# An antibody Fv against a Peptoniphilus helix-turn-helix protein

The surface this Fv covers is a patch of helices and connecting loops on a DNA-binding helix-turn-helix protein from Peptoniphilus. The light chain lies over a pair of lysines and a glutamate, while the heavy chain meets an arginine, a phenylalanine and another glutamate.

Target sequence: MLKNNILEIRKKKGITQKQIANAVGTTPQFISKLELGISNPSLTKAFEISRFLECGVEELYSFEDDK

Starting Fv: VH: EVQLVQSGAEVKKPGASVKVSCKASGYTPTYLRMHWVRQAPGQGLEWIGGIFTRFNFIVYRRKFQGRVTMTADTSTSTVYMELSSLRSEDTAVYYCARKHERRGFAVWGQGTLVTVSS VL: DVQVTQSPSSLSASVGDRVTITCRSSQSLAFGGGRNELSWYLHKPGKAPQLLIYEASNRASGVPDRFSGSGSGTDFTLTISSLQPEDFATYYCMQHDPFPLTFGQGTKVEIK

Structure prediction before any mutation:
Amino acid sequence: MLKNNILEIRKKKGITQKQIANAVGTTPQFISKLELGISNPSLTKAFEISRFLECGVEELYSFEDDK
Amino acid sequence: EVQLVQSGAEVKKPGASVKVSCKASGYTPTYLRMHWVRQAPGQGLEWIGGIFTRFNFIVYRRKFQGRVTMTADTSTSTVYMELSSLRSEDTAVYYCARKHERRGFAVWGQGTLVTVSS
Amino acid sequence: DVQVTQSPSSLSASVGDRVTITCRSSQSLAFGGGRNELSWYLHKPGKAPQLLIYEASNRASGVPDRFSGSGSGTDFTLTISSLQPEDFATYYCMQHDPFPLTFGQGTKVEIK
Repeated sequence: MLKNNILEIRKKKGITQKQIANAVGTTPQFISKLELGISNPSLTKAFEISRFLECGVEELYSFEDDK
Repeated sequence: EVQLVQSGAEVKKPGASVKVSCKASGYTPTYLRMHWVRQAPGQGLEWIGGIFTRFNFIVYRRKFQGRVTMTADTSTSTVYMELSSLRSEDTAVYYCARKHERRGFAVWGQGTLVTVSS
Repeated sequence: DVQVTQSPSSLSASVGDRVTITCRSSQSLAFGGGRNELSWYLHKPGKAPQLLIYEASNRASGVPDRFSGSGSGTDFTLTISSLQPEDFATYYCMQHDPFPLTFGQGTKVEIK
């Protein structure tokens, strides 16, 4: 199962949804949808967010096995 | 490798502004993540803020908010820090430093002494 | 804001001594992959600061083997295994995630 860690990472770094949105050219609502798991980013957008947050894409999005 | 060359020392009166430049030379990536740090006489290192040129993202330490402006000219690989409404306690050596991803500040400019005196 | 506090504020040591400097963070600096967002710097008067250690334990390029970093979470240590005359300097830890980035107050190492 694909798990996103955007909320956890950005809060630890002290970064707002608006700051991410402005940095990668989108809206705070889109970032909110990503955090809620309602939407998935394109691969390009995922990498842009990871570079902005100074983390790996695999730290931002991880695949967890279902039990 | 990347070198950071800063503009020369400045002497200013209280209330004036100073603009310090920091030029990256040698082999440089297209985008820079640059920070400014100062050290006043007898004091420790103090982070002022940073500018991430790829993301047009700028962050300032709160105590400098409203007095500091950071800008970049990507065509010349140069970043600038302007500090306004100078006070005597702003006398310090100002450094630019480049952060490469998660590695802290690996490359530093030579420092720029800014002296604020009557 | 994350505060980082160094101990001691200063120390005197002889050439050849083992020197230990600690840095304590007001909140955990550990990140999801187990890495720690803490770095150590050496600063001599009239010179730019020099990166010694990044991610708590990785020696920067060109830094002698006598320098090592350890610790995780909130408690970190810089060790100089055999102090050399050129190691007289002030040492700073810095946390670099979250903003604002914050330095410890510094530890002055005097050779005696």

All structures and binding changes here are computed predictions, and none has been checked by measurement. Residues are numbered sequentially along each chain, without an antibody numbering scheme. Each step mutates the template, meaning the best design so far, and is judged against it.

## Step 1. Light-chain S28E

Light-chain S28, in CDR-L1, hydrogen-bonds through its backbone to target K12. In the prediction, S28E appears to compromise binding, so the starting design remains the template.

The variant has no reliable pose to inspect. A glutamate near a lysine looks attractive, and a backbone bond could survive the swap, so the contacts do not explain the loss.

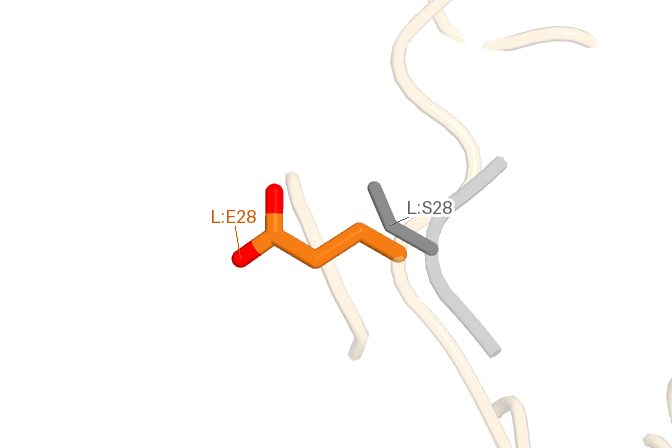
Light-chain S28E, with the old side chain gray and the new one orange; target residues, blue in other close-ups, are too distant to be drawn. These views use one predicted model apiece and draw its polar contacts as dashes; only those that persist from model to model count as bonds in the text.

## Step 2. Heavy-chain R33F/F55P/E101T

Heavy-chain R33, in CDR-H1, forms a salt bridge with target E54 and a hydrogen bond to the target R51 backbone. Heavy-chain F55, in CDR-H2, rests on target A23, R51 and F52, while heavy-chain E101, in CDR-H3, grazes target E54. The variant's predicted engagement with the target fades sharply, and the template stands.

No dependable complex emerges. Losing a charge pair and an aromatic contact together is a plausible cause, though the mutations cannot be separated.

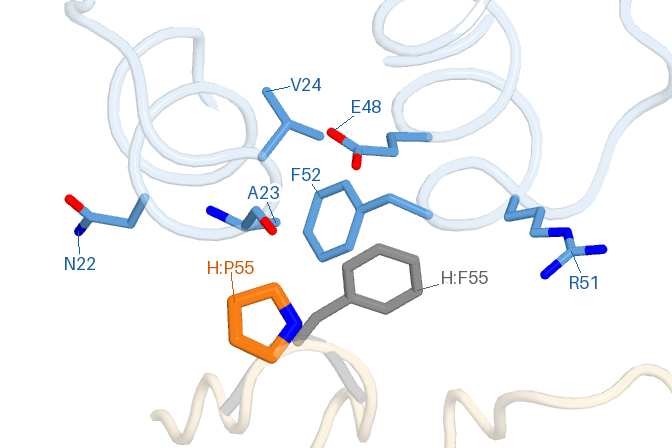
Heavy-chain F55P, with target residues including A23, R51 and F52.

## Step 3. Heavy-chain R33I and light-chain L29F/D97F

Heavy-chain R33 pairs with target E54, light-chain D97 in CDR-L3 pairs with target K13, and light-chain L29 brushes target K12. Compared with the template, these hydrophobic replacements produce much looser predicted binding and are dropped.

The pose is uncertain. Neither salt bridge can form with the new side chains, but this step cannot tell us which change matters.

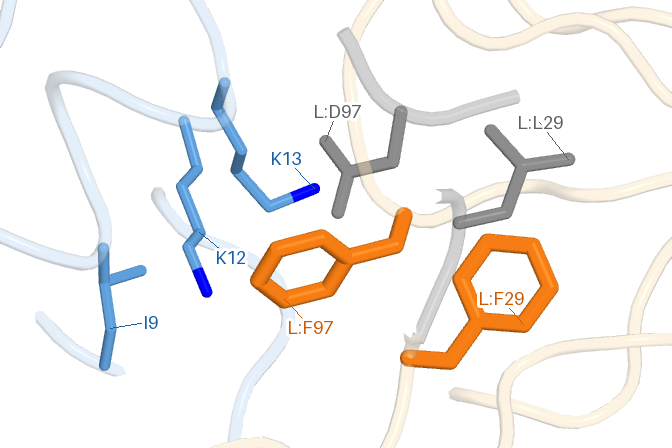
Light-chain L29F/D97F beside target I9, K12 and K13.

## Step 4. Heavy-chain R33Q and light-chain S28L/G33R

Heavy-chain R33 holds target E54 and the R51 backbone, and light-chain S28 bonds to target K12. Light-chain G33 has no steady partner. With all three mutated, the computed outcome is a steep decline in binding, and the template is unchanged.

The Fv cannot be placed with confidence. Glutamine can donate hydrogen bonds but has no charge to offer target E54, which may be part of the cost.

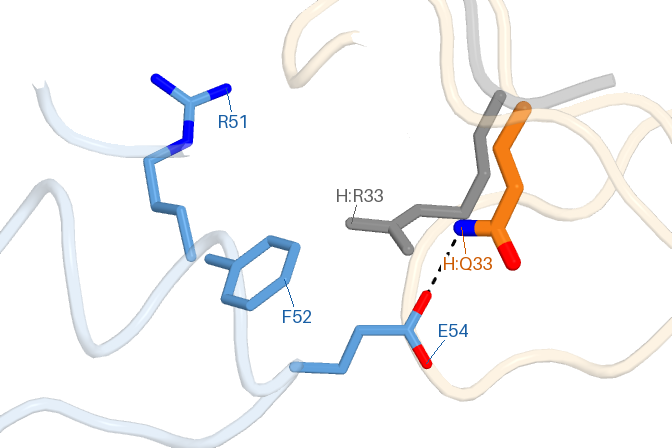
Heavy-chain R33Q with target R51, F52 and E54.

## Step 5. Heavy-chain F52W and light-chain F31M/R35G

Heavy-chain F52 lightly touches the target's own F52. In CDR-L1, light-chain F31 nestles among target I9, K12, K13, C55 and E59, and light-chain R35 forms a salt bridge with that E59. Applied to the template, the set is predicted to disfavor binding and is not kept.

Without a trustworthy pose, I can only suggest that CDR-L1 misses its ring, its charge or both. The bulkier tryptophan could also contribute.

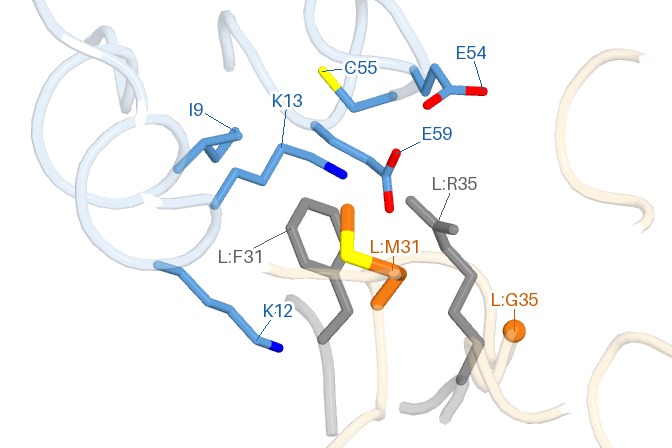
Light-chain F31M/R35G with target I9, K12, K13, E54, C55 and E59.

## Step 6. Heavy-chain K99S/R102E and light-chain F31R

In CDR-H3, heavy-chain K99 pairs with target E54, and heavy-chain R102 skims target E54, C55 and G56. Light-chain F31 covers the patch around target I9. As modelled, the mutations appear to compromise binding severely, and the template stays.

No clear pose is found. The chemistry suggests trouble on both sides: CDR-H3 turns more negative beside a target glutamate, and CDR-L1 gains an arginine beside the target lysines.

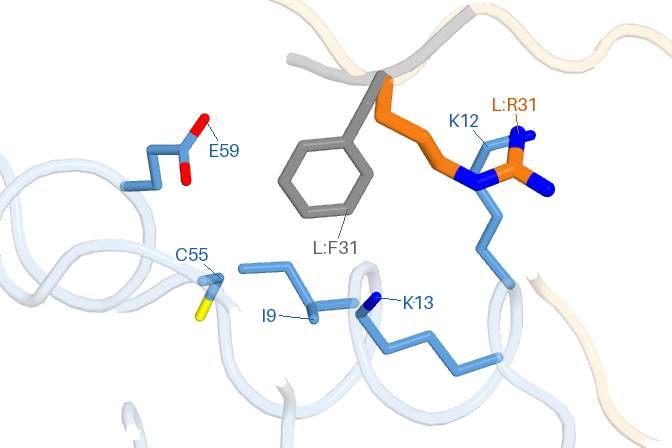
Light-chain F31R, laid onto the earlier design's pose, with target I9, K12, K13, C55 and E59.

## Step 7. Heavy-chain R33K/F55W and light-chain F31I

Heavy-chain R33 engages target R51 and E54, heavy-chain F55 sits on target A23, R51 and F52, and light-chain F31 lies against target I9 and its neighbors. This variant's engagement is expected to fade greatly, so it is set aside.

Its placement is unresolved. Each swap preserves charge or hydrophobicity, which suggests that shape matters at one or more of these sites.

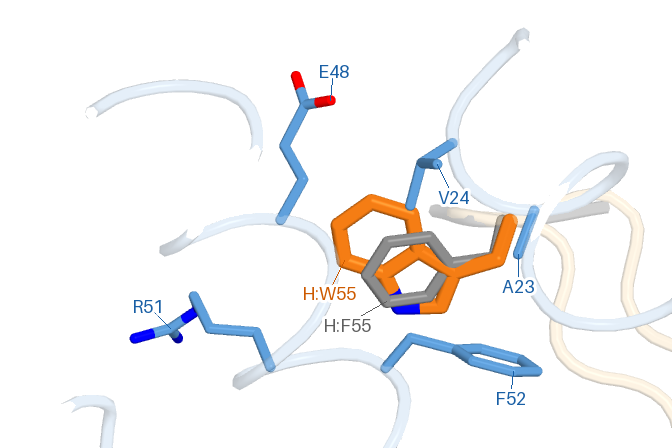
Heavy-chain F55W with target A23, V24, E48, R51 and F52.

## Step 8. Light-chain R35Y/D97K/F99Y

Light-chain R35 and D97 form salt bridges with target E59 and K13, respectively, and light-chain F99 bonds to target K13 backbone to backbone. Relative to the template, the mutations produce looser predicted binding and are discarded.

The geometry is too uncertain to read. Losing the pairing with target E59 could hurt, as could putting a lysine next to the target's lysines.

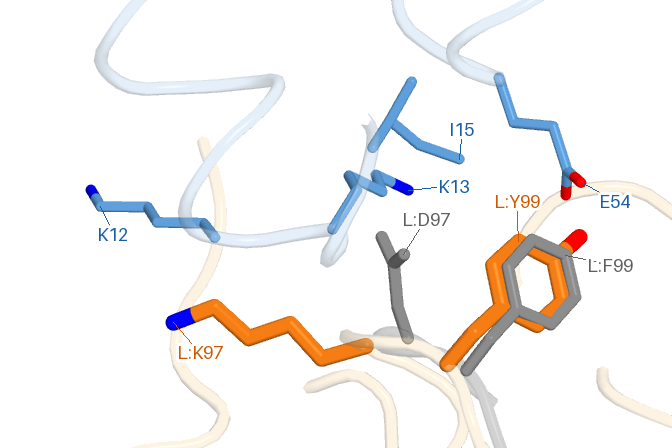
Light-chain D97K/F99Y with target K12, K13, I15 and E54.

## Step 9. Heavy-chain K99L/E101R and light-chain G33R

Heavy-chain K99 makes a salt bridge to target E54, which heavy-chain E101 only just reaches. Light-chain G33 makes no consistent contact. The predicted result of changing them is a large decline in binding, leaving the template in place.

There is no convincing pose. A leucine would leave target E54 short of a charged partner, although either new arginine may share the blame.

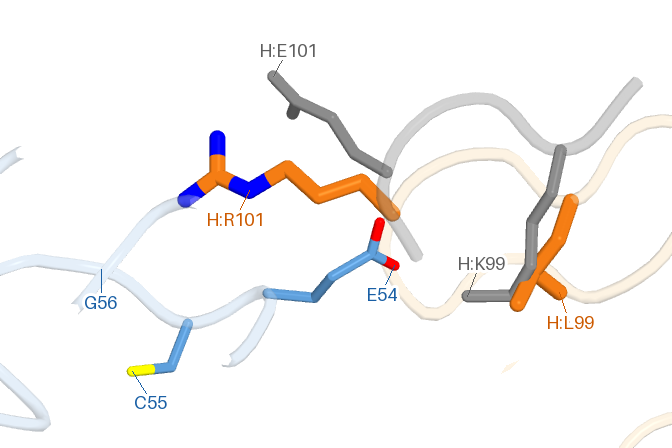
Heavy-chain K99L/E101R near target E54, C55 and G56.

## Step 10. Light-chain D97L

Light-chain D97 lies against target K13 and forms a salt bridge with it. Applied to the template, D97L is predicted to favor binding strongly, and this variant becomes the template.

The leucine packs against target K12. Light-chain S28 and F31 lose their contacts with that lysine, while heavy-chain E101 gains a salt bridge to target R51. Lysine has a long hydrocarbon stem, and covering it may be worth more than a charge pair that requires stripping water from an aspartate. The distant gain suggests that the Fv also settles differently. Phenylalanine here in step 3 came with other mutations, so it was no clean test of hydrophobicity.

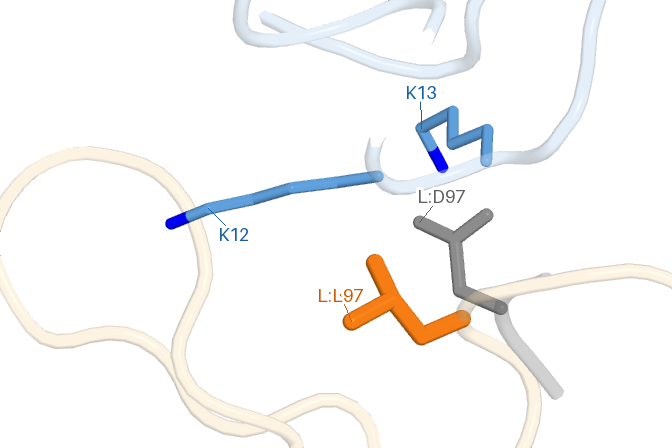
Light-chain D97L beside target K12 and K13.

## Step 11. Heavy-chain E101R

Heavy-chain E101 now pairs with target R51 and leans on target E54. In the calculation, E101R appears to compromise binding, so the glutamate stays.

The new arginine sits close to target R51. Trading this template's salt bridge for a like-charge encounter is the likely cost.

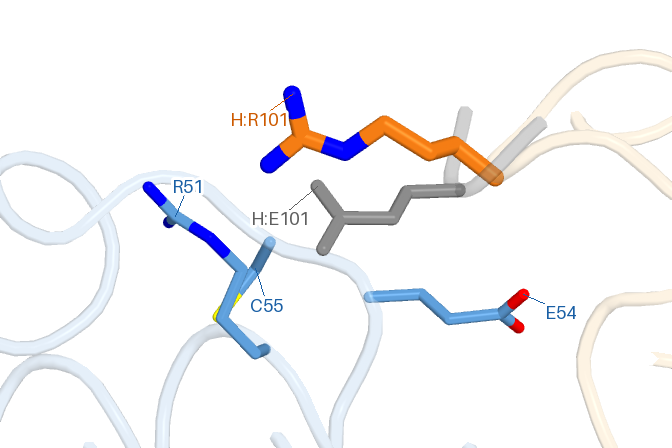
Heavy-chain E101R with target R51, E54 and C55.

## Step 12. Heavy-chain Y31D and light-chain G32S/G33K

Heavy-chain Y31, in CDR-H1, has no stable contact, and light-chain G32 and G33 only graze target E59. The variant's modelled engagement intensifies, and all three mutations enter the template.

Heavy-chain D31 forms a salt bridge with target R51, light-chain S32 and K33 both pack against target E59, and heavy-chain F52 closes onto target F52. Charge complementarity and fuller packing probably help, but no mutation can be credited individually.

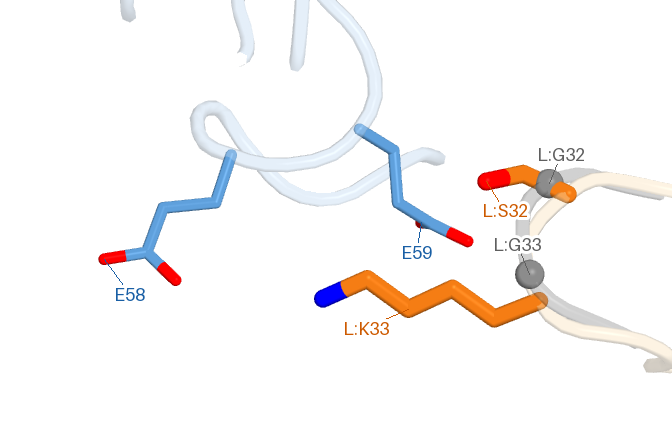
Light-chain G32S/G33K with target E58 and E59.

## Step 13. Heavy-chain R33Y/E101R and light-chain F99Y

Heavy-chain R33 still holds target E54 and the R51 backbone, despite lying near that arginine's charge. Heavy-chain E101 is back to brushing target E54, and light-chain F99 keeps its backbone bond to target K13. Against the template, the mutations produce looser computed binding and are not adopted.

Heavy-chain Y33 offers target E54 a hydrogen bond in place of the salt bridge, and heavy-chain R101 hardly touches it. Light-chain Y99 loses the backbone bond, and heavy-chain F52 loses its packing on target F52 and E54. Any of these losses could contribute.

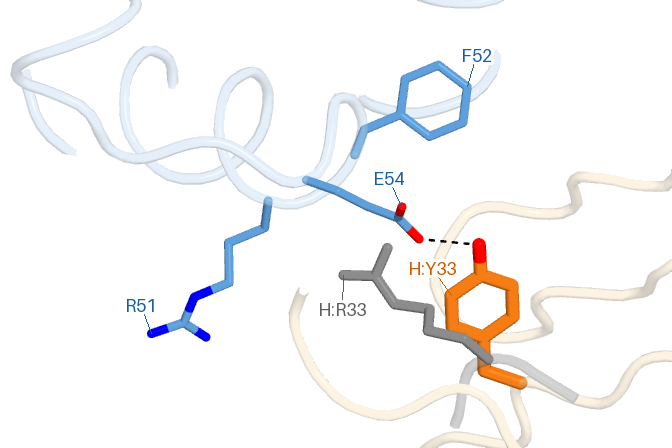
Heavy-chain R33Y with target R51, F52 and E54.

## Step 14. Heavy-chain R33D

Here heavy-chain R33, the partner of target E54 and the R51 backbone, changes alone. The predicted outcome is a decline in binding, and the arginine is retained.

The aspartate finds no steady contact. Heavy-chain F52 loses its packing, and light-chain A30 loses its backbone bond to target K12. I infer that the arginine both complements target E54 and helps seat the wider interface.

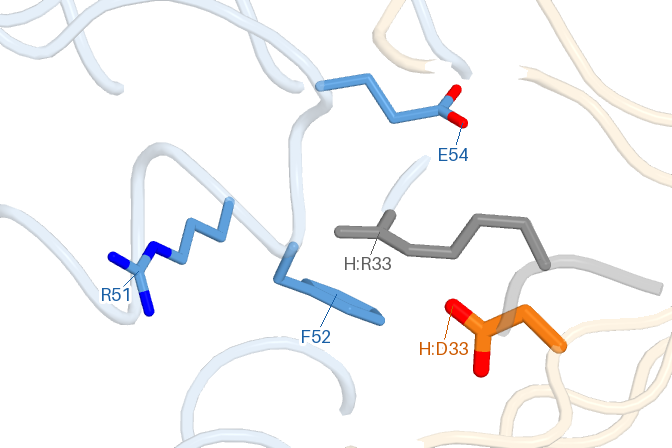
Heavy-chain R33D with target R51, F52 and E54.

## Step 15. Heavy-chain E101R

In the current template, heavy-chain E101 makes only glancing contact with target E54. Applied here, E101R is predicted to be roughly binding-neutral, and the template does not change.

The arginine is just as peripheral. Unlike in step 11, there is no salt bridge to lose, with target R51 now paired to heavy-chain D31. That probably explains why the same mutation fares differently.

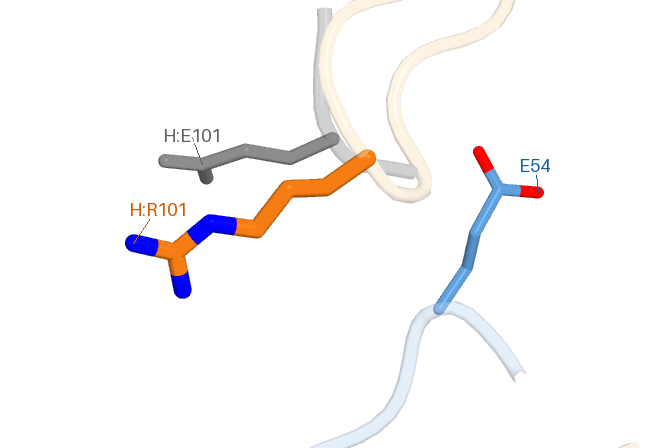
Heavy-chain E101R beside target E54.

## Step 16. Heavy-chain F52M/F55L and light-chain L97I

Heavy-chain F52 rests on target F52 and E54, heavy-chain F55 on target A23, R51 and F52, and light-chain L97 on target K12. By prediction, the set appears to compromise binding badly, and it is dropped.

Heavy-chain M52 and light-chain I97 keep the same partners. Heavy-chain L55, however, retains only target F52, and light-chain F99 loses its bond to target K13. Leucine may be too small to replace the ring, though it is not tested alone.

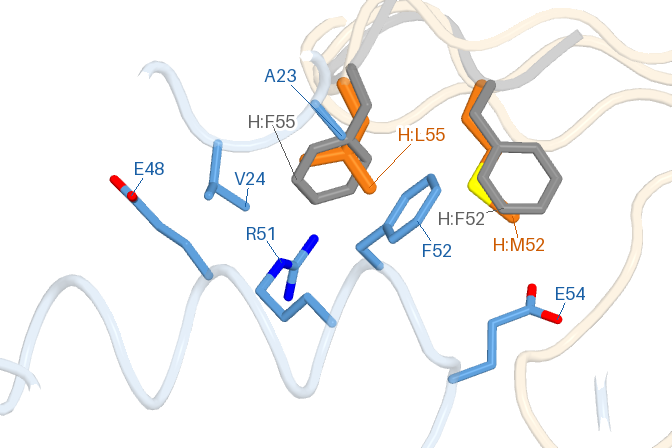
Heavy-chain F52M/F55L, with target residues including A23, R51, F52 and E54.

## Step 17. Light-chain P98S

Light-chain P98, in CDR-L3, lies against target K13. The P98S variant's predicted engagement remains about steady, and the template keeps proline.

Serine preserves that packing and adds a hydrogen bond to the target K12 backbone. Light-chain F99 gains contact with target I15, but light-chain L97 lets go of target K12, so the gains and the loss may cancel.

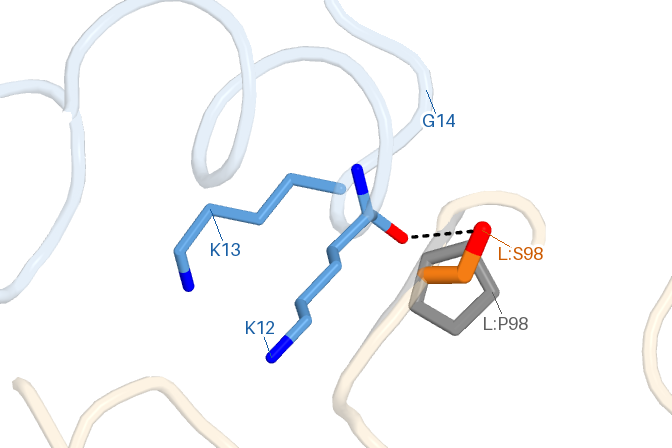
Light-chain P98S with target K12, K13 and G14.

## Step 18. Heavy-chain R33Y/E101R and light-chain P98S

Heavy-chain R33 grips target E54 and the R51 backbone, heavy-chain E101 skims target E54, and light-chain P98 rests on target K13. Compared with the template, the combination produces far looser predicted binding and is not carried forward.

Heavy-chain Y33 has no steady contact, heavy-chain R101 approaches the like charge of target R51, and heavy-chain F52 loses its packing. Light-chain S98 and F99 repeat their gains from step 17, and heavy-chain R102 bonds to the target E54 backbone. Since the other two mutations are each about neutral on this template, suspicion falls on heavy-chain R33Y, though the three may interact.

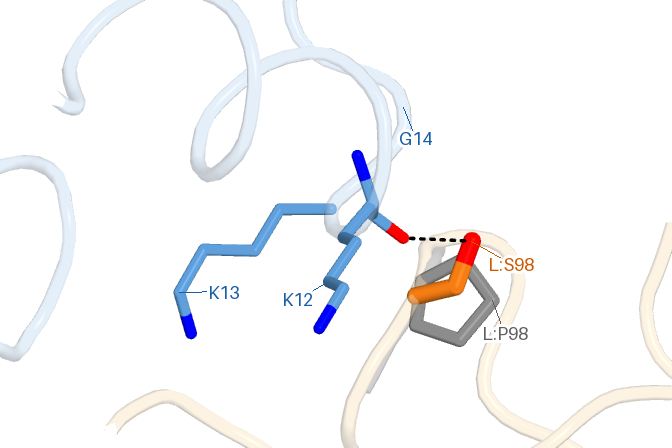
Light-chain P98S in the combined variant, with target K12, K13 and G14.

## The resulting design

The best design is the template from step 12, carrying heavy-chain Y31D and light-chain G32S/G33K/D97L. It is predicted to bind far better than the starting Fv, with moderate confidence in the modelled interface.

Final Fv: VH: EVQLVQSGAEVKKPGASVKVSCKASGYTPTDLRMHWVRQAPGQGLEWIGGIFTRFNFIVYRRKFQGRVTMTADTSTSTVYMELSSLRSEDTAVYYCARKHERRGFAVWGQGTLVTVSS VL: DVQVTQSPSSLSASVGDRVTITCRSSQSLAFSKGRNELSWYLHKPGKAPQLLIYEASNRASGVPDRFSGSGSGTDFTLTISSLQPEDFATYYCMQHLPFPLTFGQGTKVEIK

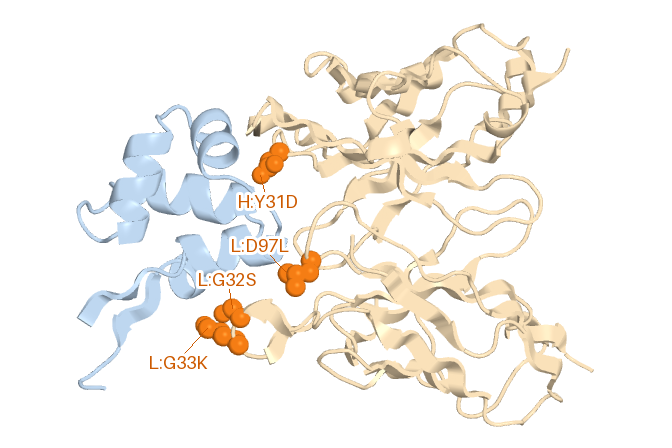
The whole final complex, with the target pale blue, the binder pale orange and the side chains that differ from the start as orange spheres.

## What this target wants from a binder

The predictions favor positive charge at target E54, supplied by heavy-chain R33 and K99. Every variant replacing either fares worse, although only heavy-chain R33D is tested alone. They also favor keeping phenylalanine at heavy-chain 52 and 55, around target F52, and at light-chain 31, over target I9, K13 and C55. That evidence comes from combined mutations. Heavy-chain F57 also packs on target Q19 and F52 but is never varied.

The clearest single preference is leucine over aspartate at light-chain 97, against target K12, even at the price of a salt bridge. Nearby, light-chain A30 and F99 hold the target lysines through backbone bonds, and light-chain 98 accepts proline or serine. An aspartate at heavy-chain 31 facing target R51 is favored as a package with light-chain S32 and K33, which join light-chain R35 and heavy-chain R102 around target E59.

The predictions argue against stripping target E54 of its partners, replacing a salt bridge to target R51 with a like charge, or assuming that several conservative swaps will be harmless together. Judge each position by its contacts in the current template, because a mutation elsewhere can change its job.